Computed Redesign of a Nanobody Interface against a DUF1801 Domain-Containing Protein

The target was a DUF1801 domain-containing protein from Aquimarina, possibly a single domain of the full protein: MNPVETYIFEQSENKQQILTFFHDLFVNQYGLTANIKWKIPTYYGKTWVTYLNPDKKKDGIHVCFVRGNELSEKHSILKAEGRKMVKSMYVDSLDKIPYEQFIDCIKEAITLDKTVKYKAPNSKK

The starting binder was a nanobody (VHH) of 126 residues: QVQLQESGGGLVQAGGSLRLSCAASERLLGIMFIGWFRQGPGKEREFAAAIRWISGDTYYADSVKGRFTISRDNDKNTVYLQMNSLKPDDTAVYYCAAMPYTVRYSYYDEGEYDYWGQGTQVTVSS

In silico complex, binder last:
Amino acid sequence: MNPVETYIFEQSENKQQILTFFHDLFVNQYGLTANIKWKIPTYYGKTWVTYLNPDKKKDGIHVCFVRGNELSEKHSILKAEGRKMVKSMYVDSLDKIPYEQFIDCIKEAITLDKTVKYKAPNSKK
Amino acid sequence: QVQLQESGGGLVQAGGSLRLSCAASERLLGIMFIGWFRQGPGKEREFAAAIRWISGDTYYADSVKGRFTISRDNDKNTVYLQMNSLKPDDTAVYYCAAMPYTVRYSYYDEGEYDYWGQGTQVTVSS
């Protein structure tokens, strides 16, 4: 098994299903490259696009967009929760995923990665 | 729970064509594969075709390659099996089945599929 599959196998049964779904979507539909960084699955186009972060207490997964602050504000399923860049959606069941809204998010994030150079936020102007 | 309903079976002459449909009760987001299995008279059930729902990648048993085509319609939550150049040996009850997401899978192994339709009879006369 590759490192991401090994990581997923070590999770709870519910988390395994959710992680495997998003891994399949990111890699097999959108062609992103998967890796393990910071002890979590990370997904890349030209740069780091998204990652999957299992919740430490709850039986669900935070699906995170690294450049969430650069995505359209209309994506109401994504929450910043006090973070400057990252926005995420919490998923504890595959049945509850707002699939069409999420697809809009991932398509925009991939377009952003391809067309707009990433520049780390500068805390001073 | 996913509920599956097959349709489109019937009687057809050898060399003919049929299209089977498998309608799902809800969106197939939690489903990794939709497969078609078939059981001929006096035989064990065997794999025929599968589609990976998200990617659209398709897989076929050697006995049906080139004659059968599996496809999907995401808007209708439906999977189709187009069967061309049918032979008497294709006579069987055809079952639609769904595999939930799992880390380790074999798309051809019926034991990996948790949800099953009732089956539809296909009879190919000589």
């Amino acid at each position: 098994m590759n490192p991401v599959e090994t990581y997923i196998f070590e999770q709870s049964e519910n988390k395994q299903q959710i992680l495997t779904f998003f891994h399949d979507l990111f890699v097999n539909q959108y062609g992103l490259t998967a890796n393990i960084k910071w002890k979590i699955p990370t997904y890349y186009g030209k740069t780091w696009v998204t990652y999957l972060n299992p919740d430490k207490k709850k039986d669900g997964i935070h699906v995170c967009f690294v450049r969430g602050n650069e995505l359209s504000e209309k994506h109401s399923i994504l929450k910043a929760e006090g973070r400057k860049m990252v926005k995420s959606m919490y998923v504890d069941s595959l049945d509850k995923i707002p699939y069409e809204q999420f697809i809009d998010c991932i398509k925009e994030a991939i377009t952003l990665d391809k067309t707009v150079k990433y520049k780390a936020p500068n805390s001073k102007k | 729970q996913v509920q599956l309903q097959e349709s489109g079976g019937g009687l057809v002459q050898a060399g003919g064509s049929l299209r089977l449909s498998c309608a799902a009760s809800e969106r197939l987001l939690g489903i990794m594969f939709i497969g078609w299995f078939r059981q001929g008279p006096g035989k064990e059930r065997e794999f025929a075709a599968a589609i990976r729902w998200i990617s659209g990648d398709t897989y076929y048993a050697d006995s049906v390659k080139g004659r059968f085509t599996i496809s999907r319609d995401n808007d209708k939550n439906t999977v189709y099996l187009q069967m061309n150049s049918l032979k008497p040996d294709d006579t069987a009850v055809y079952y639609c089945a769904a595999m939930p997401y799992t880390v380790r899978y074999s798309y051809y192994d019926e034991g990996e599929y948790d949800y099953w339709g009732q089956g539809t009879q296909v009879t190919v006369s000589s």

The site lay mainly on helices of the target. Ile8, Phe9, Phe21, Leu25, Leu94 and Tyr99 supplied nonpolar or aromatic surface, joined by Met1 and Ile97 from loops, while Glu5, Asp24, Asp95 and Glu100 supplied negative charge. Binder residues were numbered sequentially along the chain, not by an antibody scheme.

In the starting model, Arg27 and Leu29 of CDR1 met the target's Glu100 and its Phe21 and Tyr99, respectively. In CDR2, Arg52 formed a salt bridge with Asp24, and Ile54 rested on Phe21, Leu25 and Gln29. In CDR3, Tyr101 contacted Thr20, Phe21 and Asp24, Val103 met Ile8, and Arg104 lay against Phe9. Structures and effects on binding alike were computed, not measured: each reported effect rests on an interface score from a model. Each candidate was compared with the incumbent, the best design up to that point.

1. The first candidate combined Arg27 to Pro and Leu29 to Gly in CDR1 with Ile54 to Arg in CDR2. The old residues had, in turn, paired with the target's Glu100, covered Phe21 and Tyr99, and covered Phe21, Leu25 and Gln29. Together the changes were predicted to be severely damaging, and the incumbent stayed. The model gave no reliable placement, so no new contacts could be read. A likely contributor was the loss of side-chain bulk at position 29, since glycine has nothing to lay against the target's aromatic residues.

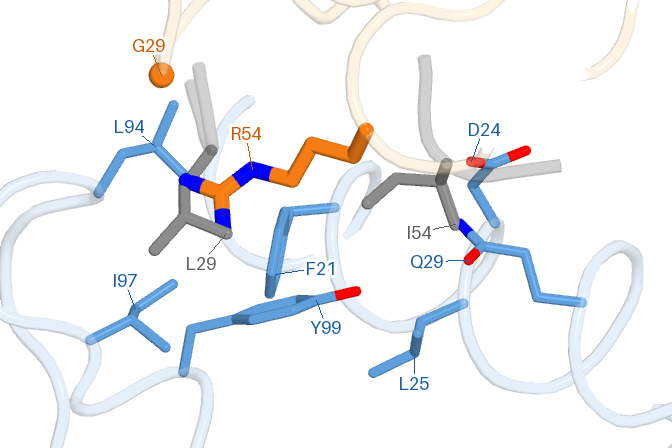
Close-up of Ile54 to Arg and Leu29 to Gly, with target residues Phe21, Asp24, Leu25, Gln29, Leu94, Ile97 and Tyr99; the old side chains are gray, the new ones orange and the target's residues blue. Only one of the repeated predictions is pictured each time, with dashes for its possible hydrogen bonds; only those that persist from model to model count as bonds in the text.

2. The next candidate carried two CDR1 changes, Arg27 to Lys and Gly30 to Tyr. Arg27 had formed the salt bridge with the target's Glu100, and Gly30 had only grazed Leu94. The pair was tolerated, with no clear predicted change in binding, and the incumbent was kept. Lys27 made only slight contact with Glu100, whereas Tyr30 reached Phe21 and Leu94 and its side chain hydrogen-bonded to the backbone of Ile97. Elsewhere, the binder's Val103 gained Phe9 and Leu29 lost Phe21. The new aromatic contacts may have offset the weakened charge pairing.

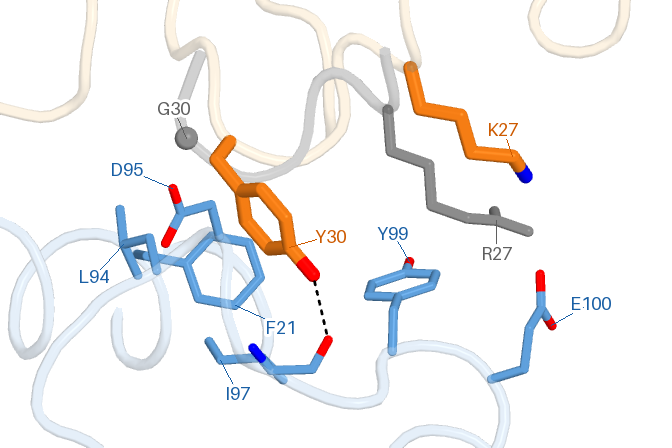
Close-up of Gly30 to Tyr and Arg27 to Lys, with target residues Phe21, Leu94, Asp95, Ile97, Tyr99 and Glu100.

3. Here Leu29 to Val in CDR1 was joined by Arg104 to Tyr in CDR3. Leu29 had covered the target's Phe21 and Tyr99, and Arg104 had lain against Phe9. The modelled interaction became far weaker, leaving the incumbent in place. No dependable pose emerged from which to read contacts. Valine is smaller than leucine and may have covered the aromatic pair less well, but the two changes were not separated.

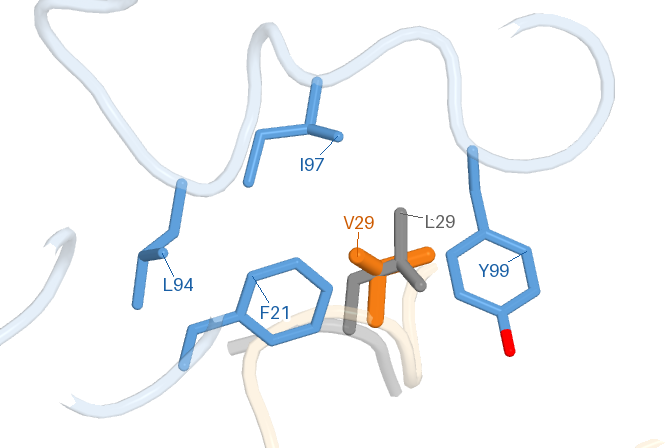
Close-up of Leu29 to Val, with target residues Phe21, Leu94, Ile97 and Tyr99.

4. Leu29 to Val was tried again, now with Val103 to Pro in CDR3. The old residues had touched Phe21 and Tyr99, and Ile8, of the target. Binding was predicted to weaken greatly, and the incumbent was unchanged. The binder was again not placed with confidence. The smaller side chain at position 29 was common to this candidate and the previous one, which makes it a suspect, though not a proven cause.

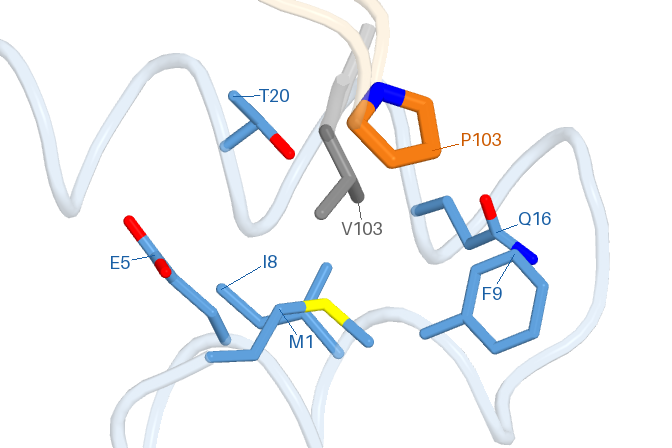
Close-up of Val103 to Pro, the variant laid onto the earlier design's pose, with target residues Met1, Glu5, Ile8, Phe9, Gln16 and Thr20.

5. This candidate changed all three CDRs: Leu29 to Asp, Ile54 to Thr and Tyr101 to Leu. Leu29 and Ile54 had covered nonpolar surface around the target's Phe21, while Tyr101 had contacted Thr20, Phe21 and Asp24, with a hydrogen bond to Asp24. The set was predicted to be highly damaging, so the incumbent remained. Its pose was too uncertain to interpret. One probable factor was Asp29, which put a negative charge where a nonpolar side chain had met aromatic residues.

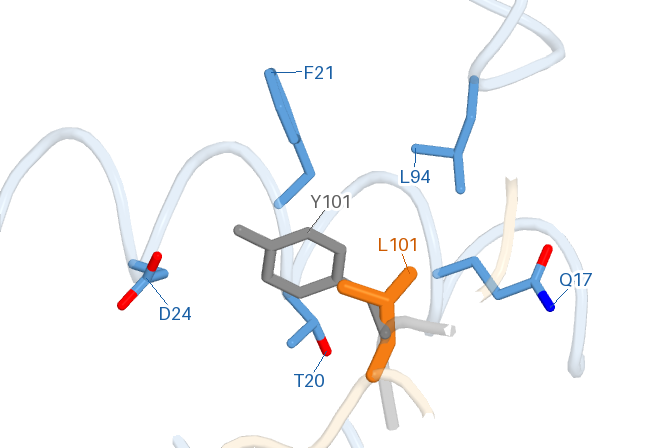
Close-up of Tyr101 to Leu, with target residues Gln17, Thr20, Phe21, Asp24 and Leu94.

6. Leu29 to Ile was combined with Thr102 to Lys and Val103 to Pro in CDR3. Leu29 had covered the target's Phe21 and Tyr99, Thr102 had brushed Thr20, and Val103 had met Ile8. The combination was predicted to be advantageous, and this candidate became the incumbent. Ile29 kept both aromatic contacts, Lys102 still only brushed Thr20, and Pro103 met Phe9 and Gln16. Isoleucine probably suited position 29 because it retained leucine's nonpolar bulk; the source of the gain itself could not be assigned.

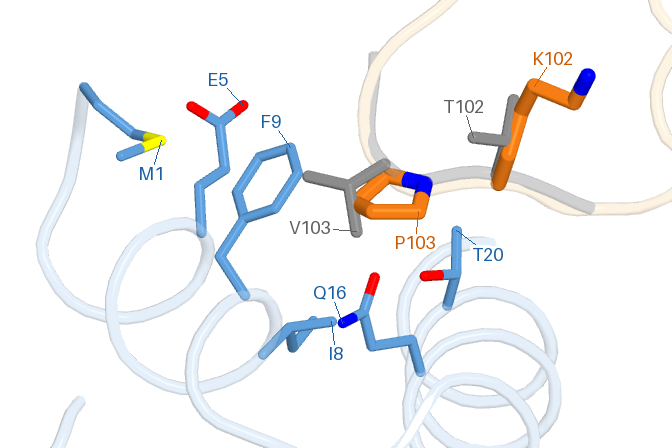
Close-up of Val103 to Pro and Thr102 to Lys, with target residues Met1, Glu5, Ile8, Phe9, Gln16 and Thr20.

7. Two CDR3 changes followed, Tyr101 to His and Pro103 to Thr. In the new incumbent, Tyr101 still touched the target's Thr20, Phe21 and Asp24, with its hydrogen bond to Asp24, and Pro103 touched Phe9 and Gln16. A large predicted loss of binding resulted, and the incumbent was retained. The model did not settle on a trustworthy arrangement. Histidine is smaller than tyrosine and may have filled the space beside Phe21 less fully, but Thr103 could also have contributed.

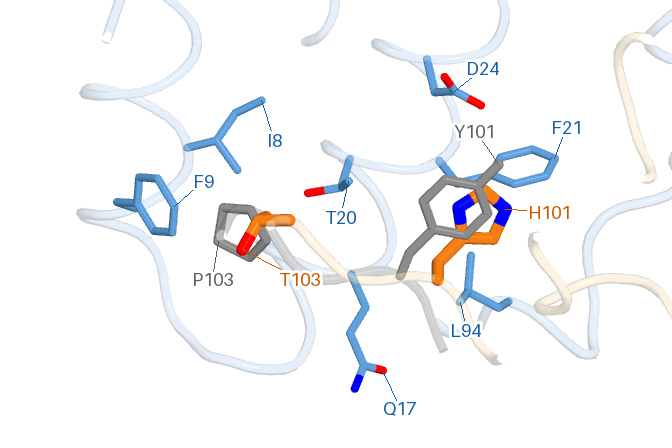
Close-up of Tyr101 to His and Pro103 to Thr, with target residues Ile8, Phe9, Gln17, Thr20, Phe21, Asp24 and Leu94.

8. Gly30 to Leu in CDR1 was paired with Ser55 to Asn in CDR2. Gly30 had grazed the target's Gln17 and Leu94, and Ser55 had made slight contact with Asn28. The modelled interaction was essentially unchanged, and the incumbent was not replaced. Leu30 lay against Leu94 and Asp95, while the Asn55 side chain both touched Asn28 and hydrogen-bonded to its backbone. The binder's Arg52 also gained Asn28, but Ile54 lost Phe21 and Gln29, a loss that may have cancelled the new contacts.

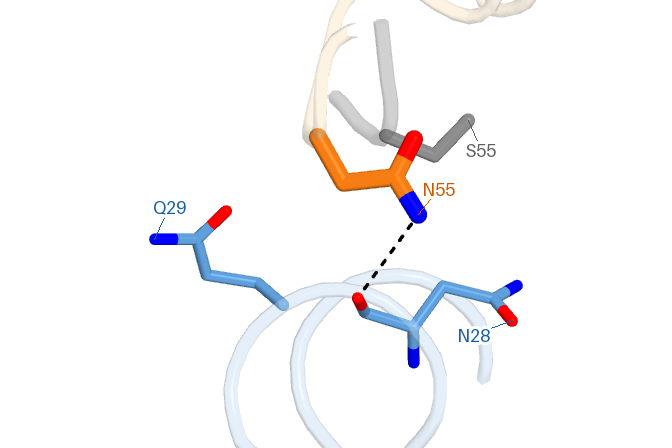
Close-up of Ser55 to Asn, with target residues Asn28 and Gln29.

9. The changes were Arg27 to Leu and Ile29 to Ala in CDR1, with Arg104 to Trp in CDR3. Arg27 had paired with the target's Glu100 and touched Tyr99; Ile29 had covered Phe21 and Tyr99; Arg104 had lain against Met1 and Phe9. Together they were predicted to be strongly damaging, and the incumbent held. No contacts could be trusted in the resulting model. The small alanine probably left the target's aromatic pair poorly covered, although three changes were made at once.

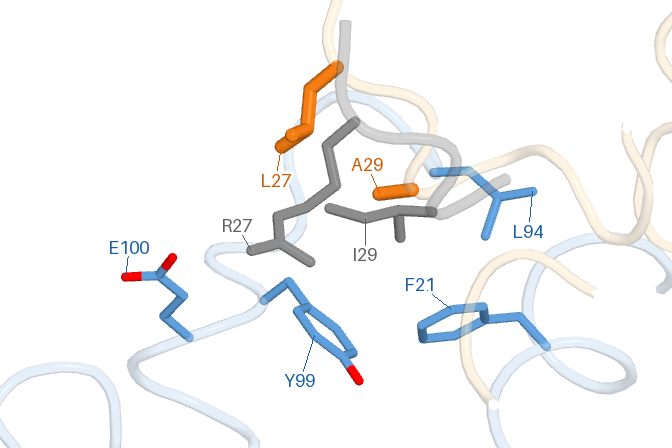
Close-up of Ile29 to Ala and Arg27 to Leu, with target residues Phe21, Leu94, Tyr99 and Glu100.

10. Tyr101 to Trp and Lys102 to Met altered neighbouring positions in CDR3. Tyr101 had contacted the target's Thr20, Phe21 and Asp24, including the hydrogen bond to Asp24, whereas Lys102 had barely met Thr20. Binding was predicted to become much weaker, and the incumbent stayed. The computed placement was unreliable. Tryptophan is aromatic but larger than tyrosine, so its bulk may have been poorly accommodated; the effect of Met102 was not isolated.

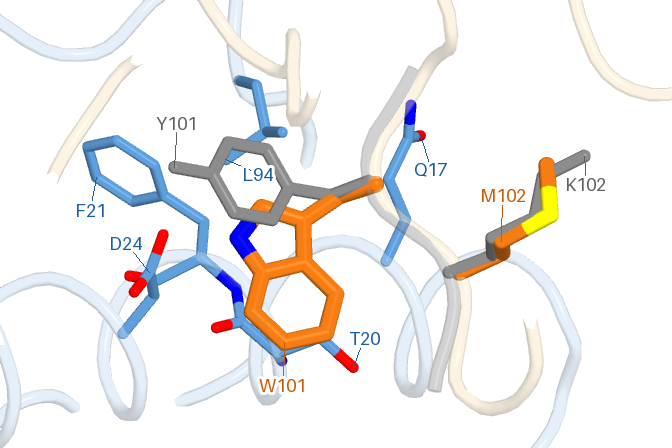
Close-up of Tyr101 to Trp and Lys102 to Met, the variant laid onto the earlier design's pose, with target residues Gln17, Thr20, Phe21, Asp24 and Leu94.

11. In this candidate Arg27 became Asn, Ile29 became Pro and, in CDR2, Arg52 became Thr. The two arginines had formed salt bridges with the target's Glu100 and Asp24, and Ile29 had covered Phe21 and Tyr99. The modelled interaction weakened drastically, and the incumbent was kept. Nothing could be read from the uncertain pose. Loss of both positive charges facing acidic residues was a plausible contributor, alongside the change at position 29.

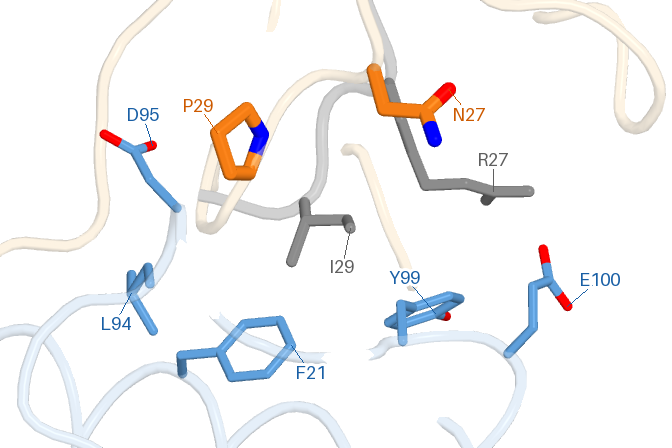
Close-up of Ile29 to Pro and Arg27 to Asn, the variant laid onto the earlier design's pose, with target residues Phe21, Leu94, Asp95, Tyr99 and Glu100.

12. Ser55 to Asn returned, this time with Arg104 to Tyr. Ser55 had made slight contact with the target's Asn28, and Arg104 had lain against Met1 and Phe9. The candidate was predicted to bind more weakly, a plain loss but not a collapse, and the incumbent remained. Asn55 touched Asn28 and bonded to its backbone as before, with Arg52 again gaining Asn28 and Ile54 losing Phe21 and Gln29. Tyr104 kept Met1 and Phe9 and added Glu5. These contacts did not clearly explain the loss.

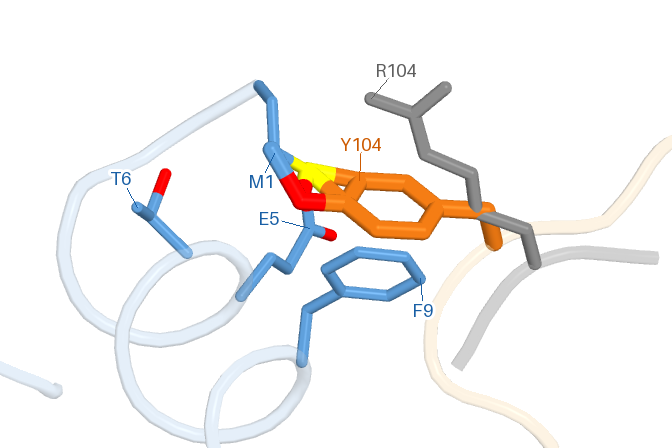
Close-up of Arg104 to Tyr, with target residues Met1, Glu5, Thr6 and Phe9.

13. Arg27 to His in CDR1 was tested with Arg104 to Thr in CDR3. Arg27 had formed the salt bridge with the target's Glu100 and touched Tyr99; Arg104 had touched Met1 and Phe9. This pair was predicted to be extremely unfavourable, so the incumbent did not change. A confident pose was lacking. Threonine is much shorter than arginine and uncharged, which may have cost contact near Met1 and Phe9, but His27 could not be excluded as a cause.

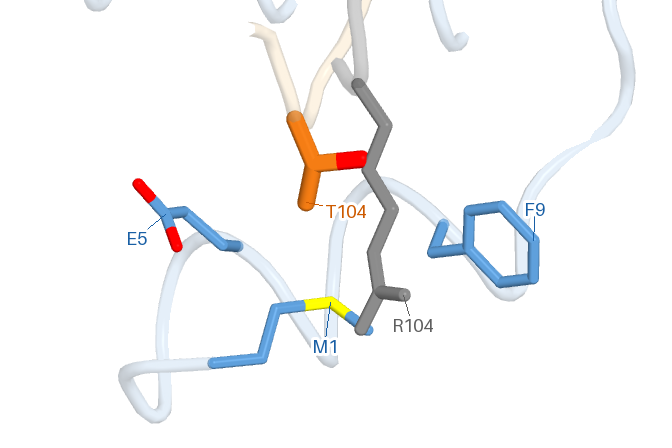
Close-up of Arg104 to Thr, with target residues Met1, Glu5 and Phe9.

14. Ile54 to Thr in CDR2 accompanied Pro103 to Val in CDR3. Ile54 had covered the target's Phe21, Asp24, Leu25 and Gln29, and Pro103 had met Phe9 and Gln16. The prediction was a large weakening of binding, and the incumbent survived. The model offered no dependable contacts. Threonine, being smaller than isoleucine, may have covered the surface around Phe21 and Leu25 less completely, though the result belonged to both changes.

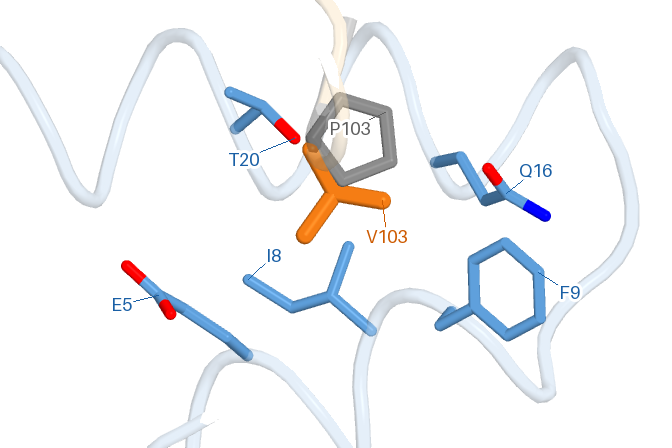
Close-up of Pro103 to Val, with target residues Glu5, Ile8, Phe9, Gln16 and Thr20.

15. Ile54 to Met was combined with Tyr101 to Val. Ile54 had covered the target's Phe21, Asp24, Leu25 and Gln29; Tyr101 had touched Thr20, Phe21 and Asp24 and hydrogen-bonded to Asp24. The combination was predicted to be heavily damaging, and the incumbent was retained. Its placement could not be trusted. Valine lacks both the aromatic ring and the hydroxyl group of tyrosine, a likely handicap at position 101, while the role of Met54 remained unresolved.

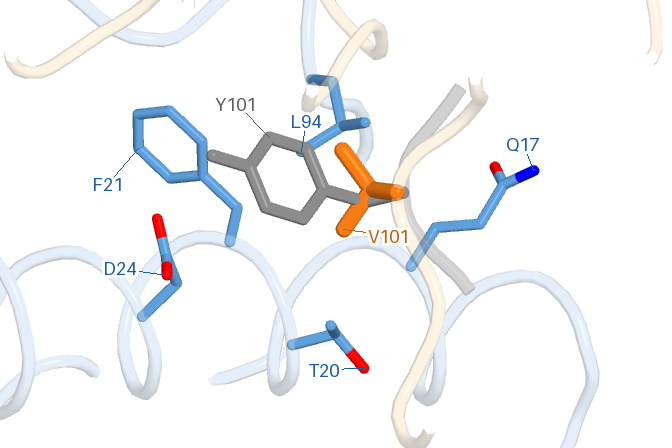
Close-up of Tyr101 to Val, with target residues Gln17, Thr20, Phe21, Asp24 and Leu94.

16. Gly30 to Thr in CDR1 was made together with Pro103 to Met in CDR3. Gly30 had only grazed the target's Gln17 and Leu94, and Pro103 had touched Phe9 and Gln16. The modelled interaction became stronger, and the candidate was adopted as the incumbent. Thr30 rested on Tyr99, Met103 met Glu5, Ile8, Phe9 and Gln16, and the binder's Ile54 also gained Asn28. Methionine's longer nonpolar side chain probably helped it cover more of the surface around Ile8 and Phe9.

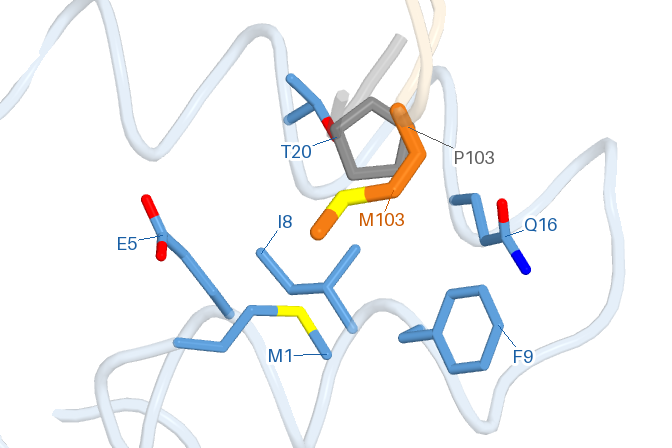
Close-up of Pro103 to Met, with target residues Met1, Glu5, Ile8, Phe9, Gln16 and Thr20.

17. Lys102 to Arg and Met103 to Leu were both in CDR3. Lys102 had made slight contact with the target's Thr20, and Met103 had covered Glu5, Ile8, Phe9 and Gln16. The pair was predicted to strengthen binding, and the candidate became the new incumbent. Arg102 still made only slight contact with Thr20; Leu103 kept Glu5, Ile8 and Phe9 but lost Gln16. Leucine preserved the nonpolar match, but the contacts did not show why the prediction improved.

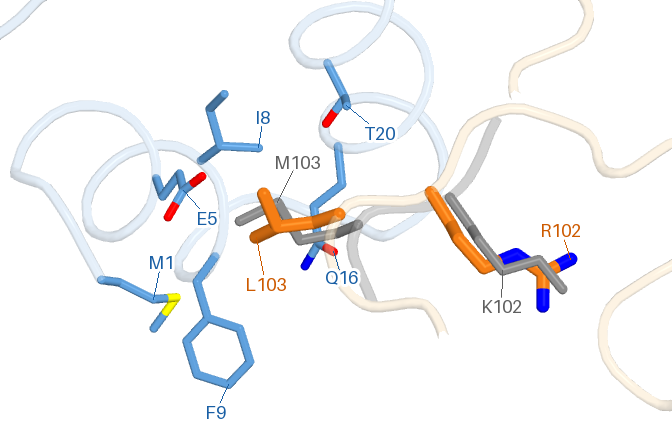
Close-up of Met103 to Leu and Lys102 to Arg, with target residues Met1, Glu5, Ile8, Phe9, Gln16 and Thr20.

18. Ile31 to Leu in CDR1 was joined by Ile54 to Gln in CDR2. Ile31 had no steady contact with the target, while Ile54 had covered Phe21, Asp24, Leu25, Asn28 and Gln29. The changes were predicted to be advantageous, and the candidate replaced the incumbent. Leu31 still lacked steady contact. The Gln54 side chain hydrogen-bonded to the backbone of Phe21 and Leu25 and kept every earlier contact except Asn28. Arg27 gained contact with Asp95 and hydrogen bonds through both its backbone and its side chain, whereas Tyr101 lost Asp24. Glutamine's polar group probably allowed bonds that isoleucine could not make.

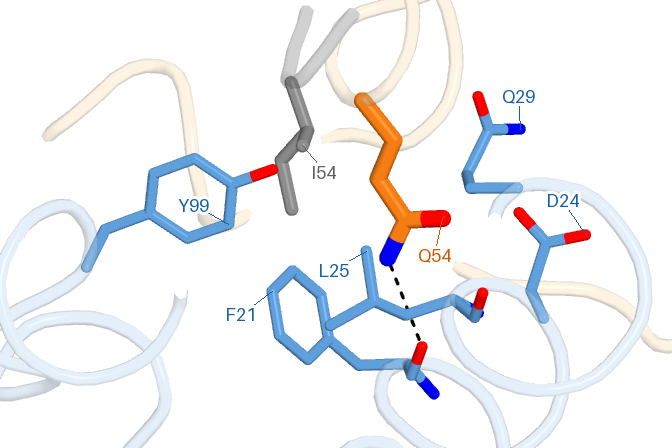
Close-up of Ile54 to Gln, the old binder laid onto the new pose, with target residues Phe21, Asp24, Leu25, Gln29 and Tyr99.

The last candidate was the overall best, with a predicted interaction far stronger than that of the starting design. It differed from the start by Leu29 to Ile, Gly30 to Thr, Ile31 to Leu, Ile54 to Gln, Thr102 to Arg and Val103 to Leu: QVQLQESGGGLVQAGGSLRLSCAASERLITLMFIGWFRQGPGKEREFAAAIRWQSGDTYYADSVKGRFTISRDNDKNTVYLQMNSLKPDDTAVYYCAAMPYRLRYSYYDEGEYDYWGQGTQVTVSS

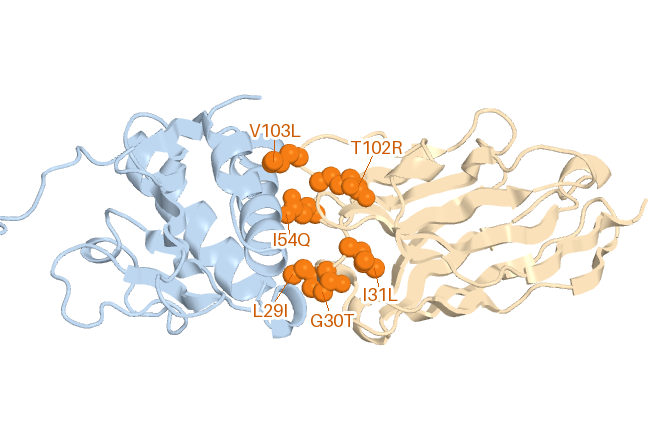
The whole final complex, with the target in pale blue, the binder in pale orange and the side chains that differ from the start as orange spheres.

What this target wants from a binder

The predictions favoured a nonpolar core flanked by polar and charged contacts. Because every candidate carried at least two changes, the lessons for single positions remain provisional.

In CDR1, position 29 favoured leucine or isoleucine against the target's Phe21 and Tyr99. Glycine, alanine, valine, proline and aspartate there all occurred in heavily weakened combinations. Position 30 was permissive: tyrosine and leucine were tolerated, and threonine was part of an improvement. Arginine was retained at position 27, where its final contacts were with Asp95 and Ile97 rather than a salt bridge to Glu100. Lysine was tolerated there in one pairing, so an exact arginine requirement was not shown.

In CDR2, Arg52 kept its salt bridge with Asp24 in the final model, and its positive charge is best preserved. Position 54 favoured a side chain able to cover Phe21 and Leu25; glutamine did this while adding hydrogen bonds to the target's backbone. Threonine, arginine and methionine appeared there only in strongly damaging sets. Asn55 made new contacts with Asn28, but neither combination containing it improved the prediction.

In CDR3, Tyr101 was the clearest residue to leave alone, since leucine, histidine, tryptophan and valine all accompanied large predicted losses. Position 103 favoured a nonpolar side chain near Ile8 and Phe9, with leucine in the best design; threonine appeared only in a damaging pair. Position 102 made little contact and accepted lysine or arginine. Arg104 is best kept: it formed a salt bridge with Glu5 in the final model, and every combination that replaced it was predicted to be weaker.

For further design, the predictions therefore favour keeping Tyr101 and the arginines at 52 and 104, filling positions 29 and 103 with branched nonpolar side chains, and using position 54 to combine coverage with hydrogen bonding. They advise against small or acidic residues at position 29 and against exchanging Tyr101 even for another aromatic residue.